Side-chain swaps in a minibinder against an aminotransferase domain protein

The target is an aminotransferase class I/class II domain-containing protein from an Acidimicrobiaceae bacterium: MAVHGTRAYADAVERTLEVTRAGQAMIEAAPYLDLVMPATLSVLAFRREGWHQADYDVWSQKLLVDGTGLVLPTAIDGEPALRLCIVNPRTNEEDLKIIIDRLA

The starting design is a 94-residue minibinder: SKSRIKEIEVNIKTKNGEKTIPLKANIIEDDGETRVGFLAKEYNLSEEEIFVLAMIQFAVQLSEEEAEEVIKKYVDEEYKENVKEQVKKIRKLL

The predicted pose of the binder on its target:
Amino acid sequence: MAVHGTRAYADAVERTLEVTRAGQAMIEAAPYLDLVMPATLSVLAFRREGWHQADYDVWSQKLLVDGTGLVLPTAIDGEPALRLCIVNPRTNEEDLKIIIDRLA
Amino acid sequence: SKSRIKEIEVNIKTKNGEKTIPLKANIIEDDGETRVGFLAKEYNLSEEEIFVLAMIQFAVQLSEEEAEEVIKKYVDEEYKENVKEQVKKIRKLL
Repeated sequence: MAVHGTRAYADAVERTLEVTRAGQAMIEAAPYLDLVMPATLSVLAFRREGWHQADYDVWSQKLLVDGTGLVLPTAIDGEPALRLCIVNPRTNEEDLKIIIDRLA
Repeated sequence: SKSRIKEIEVNIKTKNGEKTIPLKANIIEDDGETRVGFLAKEYNLSEEEIFVLAMIQFAVQLSEEEAEEVIKKYVDEEYKENVKEQVKKIRKLL
């Protein structure tokens, strides 16, 4: 039995990969952010200039309230960082720009 | 809108081990739409494990049939059964 919207969800996951690539470009353009590594598998990994672990934790809690996907305050090579993974098809480039701008 | 935050555990199994990840899940109901966000403090997850966790986060928002189709198409074979189990478990908790 075909579930209504199944093809739309498969296509939308492909779109989240496109949105993630746009997010990488936004991070690269933001003077307050440093991309840690090239985006893969809808994962953005980056650092905010001047932030410590507690800053990432506070900001991540605000993002959880928005329901934007998976948020991971983390450490990469022993230094605090943030990973975002966005596979929700309702997240678009405008949503991601708002998130990136909030990091300013 | 209505927001419910729950603390849950997600188990990720690979051929070389098993990880249990405590996380906060936020369930947001707004005008007939349901969104789920996950916040995890992550220290040792690979990018594949992070992607699998994100697929679980997404798939719990779908019907059982839709979730199975997305998992079939986008989740690497070695993770498919674990992802299906976690989606089913978490859906019961939410």

The site centres on the target's G69, L70 and V71, where the binder's third strand pairs backbone to backbone. Nearby, a target helix presents D57, S60 and L64. The binder's first two helices cover a largely nonpolar surface that includes target L72, V87, P89, Y9 and V13.

Every structure and binding effect here comes from computer prediction, not measurement. Each candidate makes swaps in the template, the best binder so far.

How does E47->L + E48->D + F58->H compare with the starting design?

Result: It scores far below it, with no reliable binding pose. Binder F58 sat against target Y9, V13, V87 and P89, while both glutamates only grazed the site. Polar histidine may suit that greasy patch poorly, though no swap is tested alone.

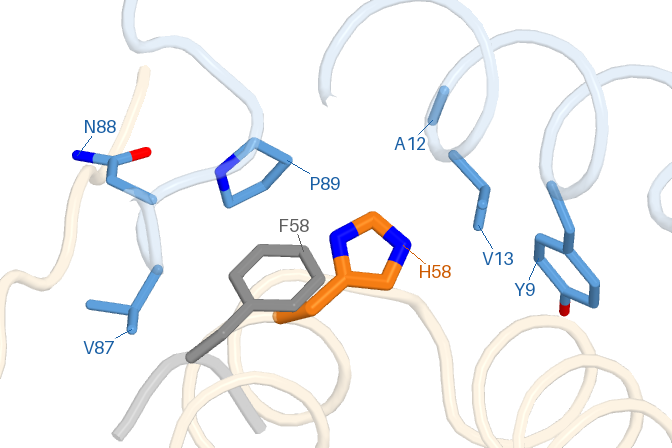
F58->H near target Y9, V13 and V87, with the old side chain gray, the new one orange and target residues blue. In every panel, a dashed line is a polar contact in that particular model; the discussion ignores those that don't recur across predictions.

What happens with K24->R + L53->F + E65->Y?

Result: Predicted binding is far worse, and the binder's placement is uncertain. Its K24 rested on target L64 and its L53 on target L70, with E65 at the fringe. A rigid ring at 53 might crowd the neighbouring strands.

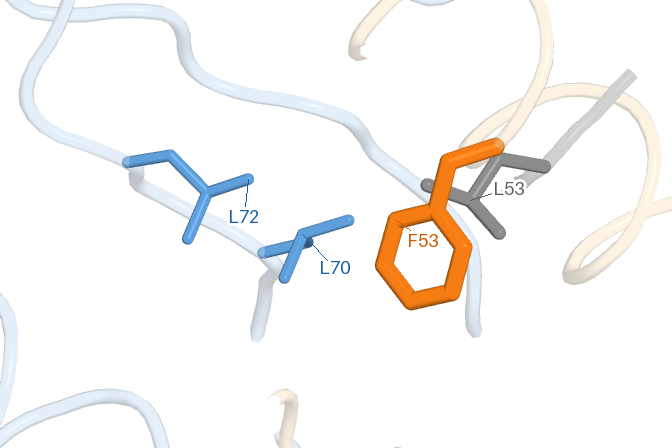
L53->F beside target L70 and L72.

Where does F58->Y + Q61->N + L62->F land?

Result: It scores far below the template and finds no convincing pose. Binder F58 and L62 both touched target Y9, whereas Q61 made little contact. An added hydroxyl and a second ring may overfill this corner.

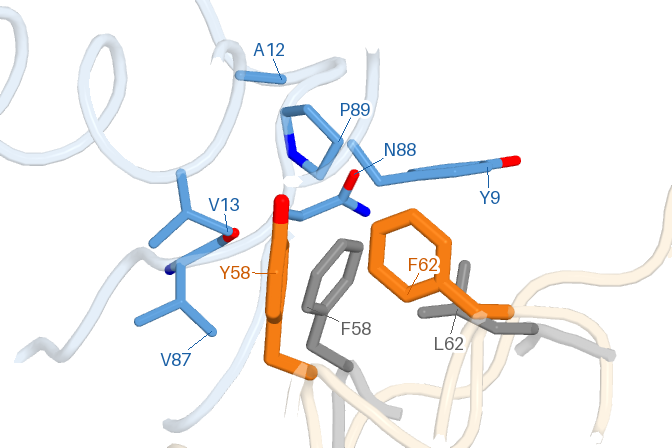
F58->Y + L62->F, overlaid on the template's pose, near target Y9, V13 and P89.

How does L39->Y + L53->Y + Q61->S fare?

Result: This candidate is predicted to bind far worse, and its contacts cannot be trusted. Binder L39 lay against target S60, Q61 and L64, and binder L53 against target L70. Tyrosines are plausibly too large for these spaces.

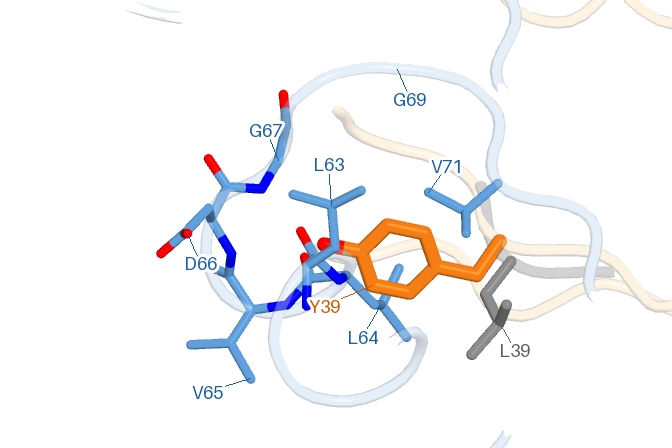
L39->Y, overlaid on the template's pose, near target L64 and V71.

What about L53->M + E65->Y + K73->Y?

Result: It scores far below the template, without a dependable pose. Of the three binder residues, only L53 made a firm contact, with target L70. Flexible methionine may fill that space less well, but the contacts do not reveal the cause.

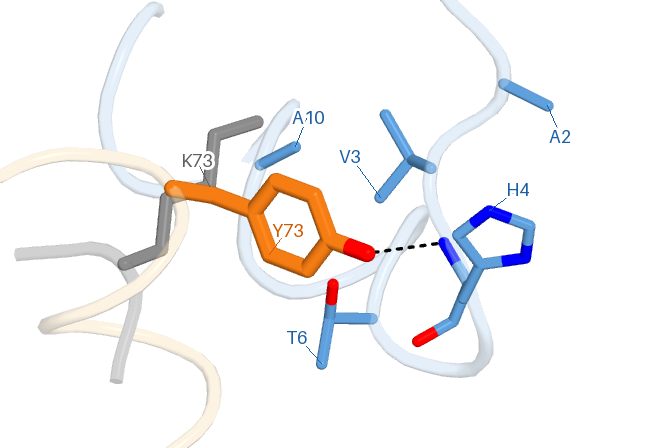
K73->Y near target T6 and A10.

What does E42->T + F58->D + L62->M do?

Result: Binding is predicted to be far worse, with no clear docking position. Binder E42 was peripheral and L62 leaned on target Y9. The likeliest problem is aspartate at 58, since burying a charge against target V13 and V87 would be costly.

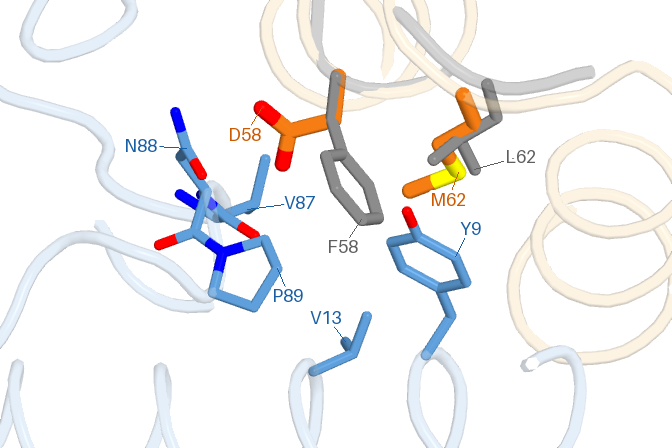
F58->D + L62->M, overlaid on the template's pose, near target Y9, V13 and V87.

How does R35->K + F38->M + E65->W compare?

Result: It scores far below the template and cannot be placed reliably. Binder R35 hydrogen-bonded to the target's D66 backbone, and binder F38 covered target L70. Weakening either contact could matter, as could the bulky tryptophan at the edge.

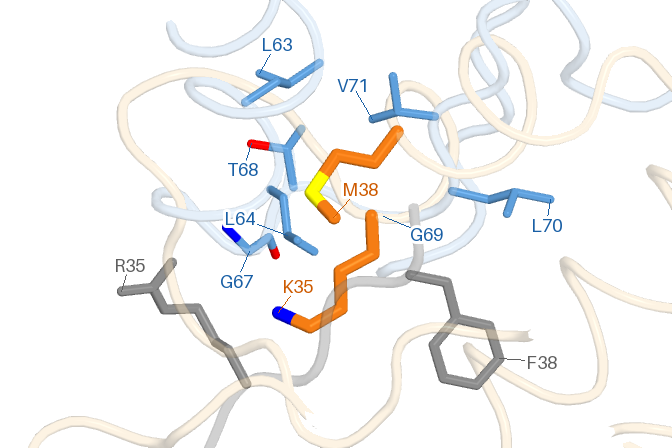
R35->K + F38->M, overlaid on the template's pose, near target G67, G69 and L70.

What follows from K24->Q + F38->M + Y43->R?

Result: It scores above the starting design and becomes the template. Binder Y43 only brushed target T74 and A75, whereas arginine reaches from this loop to hydrogen-bond with target Q53. Binder Q24 still touches target L64. Binder M38 loses the contact with target L70 but keeps the strand pairing, which uses backbone atoms.

The new hydrogen bond may help offset losses elsewhere, including binder K41's salt bridge to target D57. F38->M also appeared in the previous candidate, so it does not decide the outcome alone.

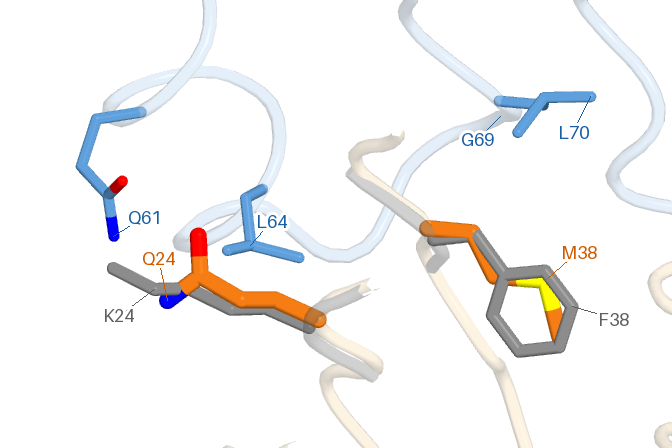
F38->M + K24->Q near target Q61, L64 and L70.

Where does E42->Q + Q61->F + L62->H stand?

Result: It scores far below the new template, and its pose is unresolved. In that template, binder E42 has no lasting contact, Q61 hydrogen-bonds to the target's V87 backbone, and L62 meets target Y9. A phenylalanine side chain cannot make that bond and histidine is more polar than leucine, so either could contribute.

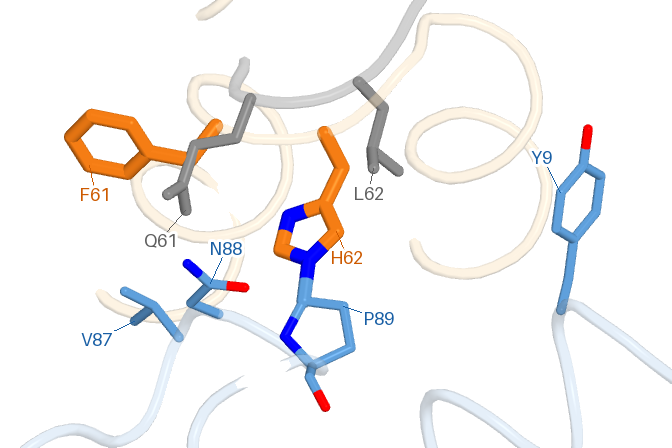
Q61->F + L62->H near target Y9, V87 and P89.

What happens with L39->F + I50->P + E66->V?

Result: It is predicted to bind far worse, with no credible pose. Binder I50 rested on target L72 and R83, and proline there probably disturbs the first helix. A ring at 39 may also crowd target L64 and V71, and valine cannot keep binder E66's hydrogen bond to target Y9.

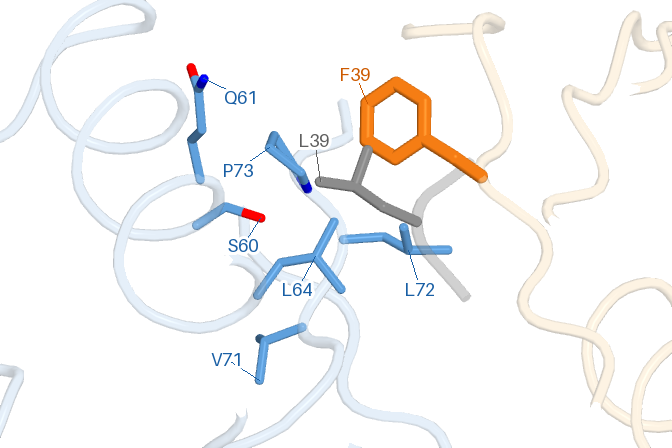
L39->F near target S60, L64 and P73.

How does A40->I + E47->F + F58->P fare?

Result: This one scores far below the template. Binder I40 keeps the strand pairing and adds contact with target L70, and binder F47 gains target T40. Proline at 58, however, loses target V13 and scarcely reaches V87 and P89. Lost packing and a strained helix may outweigh the gains.

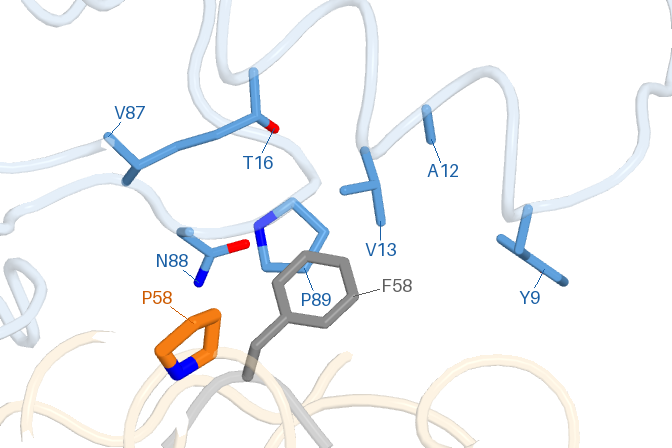
F58->P near target V13, V87 and P89.

What does A40->S + F58->L + E66->L do?

Result: It is predicted to bind far better and becomes the template. On the binder's second helix, L66 trades glutamate's hydrogen bond to target Y9 for broader packing across target G5, T6 and Y9. Binder L58 gives up target V13 but holds V87 and P89, while binder S40 keeps alanine's contacts. Binder K41 also regains its salt bridge to target D57.

Leucine is nonpolar and favors helices, which may explain why it is accommodated at 58. The gain still belongs to the three swaps together.

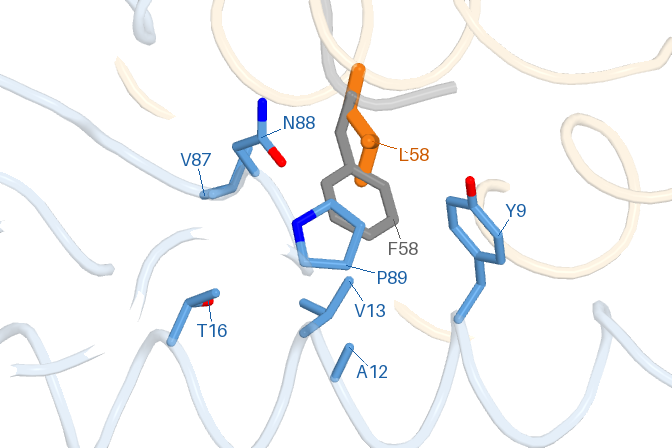
F58->L near target V13, V87 and P89.

How does I5->F + R35->H + L39->I compare?

Result: It scores far below the template. Binder F5 keeps the contact with target L64, but H35 hydrogen-bonds to target N88 instead of the D66 backbone. Binder I39 loses target Q61 and V71, suggesting that branching close to the backbone fits less well. The salt bridge to target D57 shifts from binder K41 to R43.

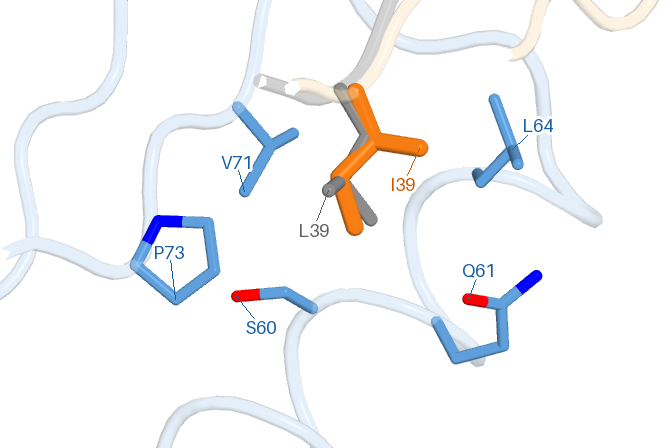
L39->I near target Q61, L64 and V71.

What about K41->M + K73->E + Y74->L?

Result: Predicted binding is far worse. Binder M41 touches target D57 but cannot pair with its charge, and binder E73 loses lysine's contact with target A10. Binder L74 retains target V13 but gives up E14 and the hydrogen bond to the A10 backbone. A new salt bridge from binder R43 to target D57 apparently does not compensate.

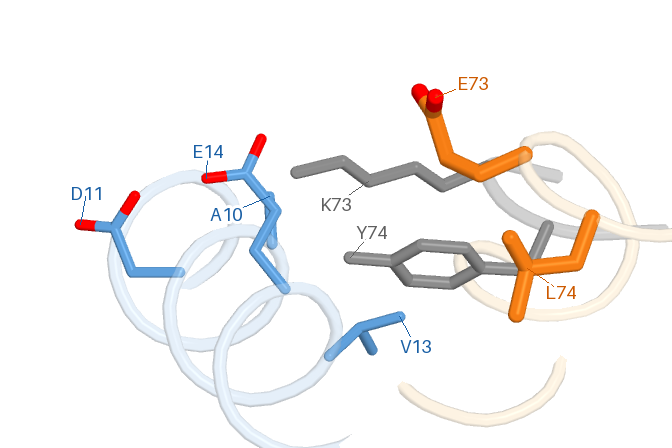
Y74->L + K73->E near target A10, V13 and E14.

Where does L39->I + S40->T + E47->D land?

Result: It scores far below the template. Binder I39 again loses target Q61 and V71, and binder T40 loses the backbone hydrogen bond to target V71. The shorter binder D47 keeps a salt bridge to target R83 but no longer rests on M37 and V43. Even conservative swaps seem able to loosen a close fit.

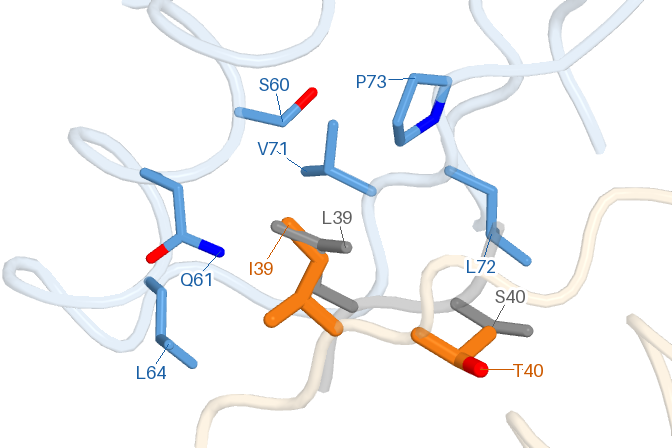
L39->I + S40->T near target L64, V71 and L72.

What follows from M38->F + R43->S + Y74->N?

Result: The candidate is predicted to bind far worse. Restoring binder F38 preserves the strand pairing. Binder S43 exchanges packing on target T74 and A75 for a backbone hydrogen bond to T74. Binder N74 hardly reaches target V13 and loses the bond to A10, again suggesting that tyrosine's length and hydroxyl matter.

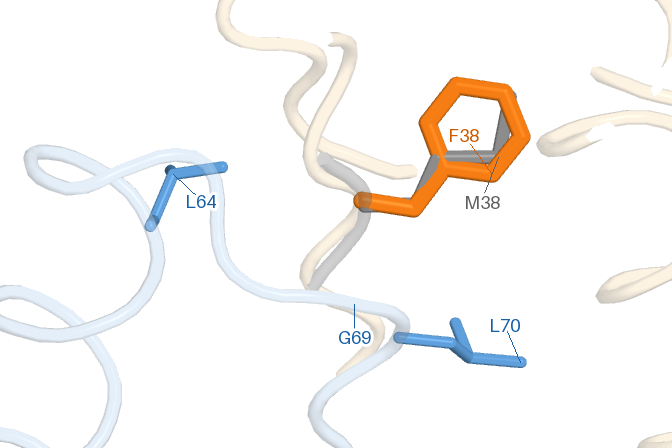
M38->F near target L64, G69 and L70.

The best design overall carries K24->Q + F38->M + Y43->R and A40->S + F58->L + E66->L. It scores far above the start, with a confidently predicted interface: SKSRIKEIEVNIKTKNGEKTIPLQANIIEDDGETRVGMLSKERNLSEEEIFVLAMIQLAVQLSEELAEEVIKKYVDEEYKENVKEQVKKIRKLL

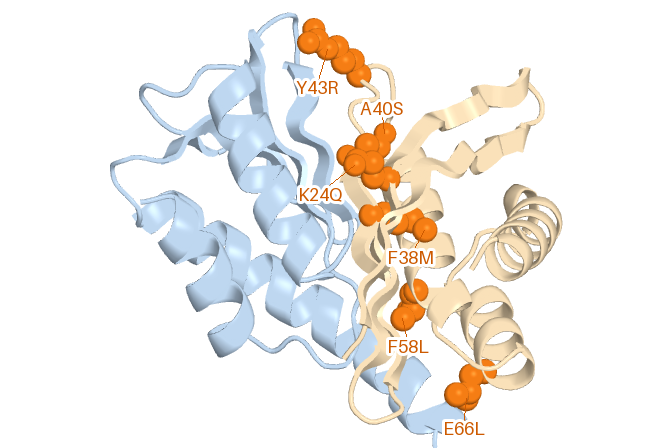
The final complex, with the target pale blue, the binder pale orange and side chains that differ from the start as orange spheres.

The predictions favor a binder whose positions 38 and 40 pair with the backbone of target G69 and V71, with leucine at 39 and a small residue at 40. They favor aliphatic packing beside this strand: binder I50 on target L72, L53 on target L70, L58 on target V87 and P89, and L62 and L66 on target Y9. The preferred polar contacts join binder K41 to target D57, binder E47 to target R83, and binder R35 and Y74 to the target's backbone.

Features to avoid, judging from the lower-scoring candidates, are rings at binder positions 39 and 53, isoleucine at 39, polar or charged residues at 58, proline in the first helix and shorter side chains at 74. Because every swap came with others, each preference remains an inference.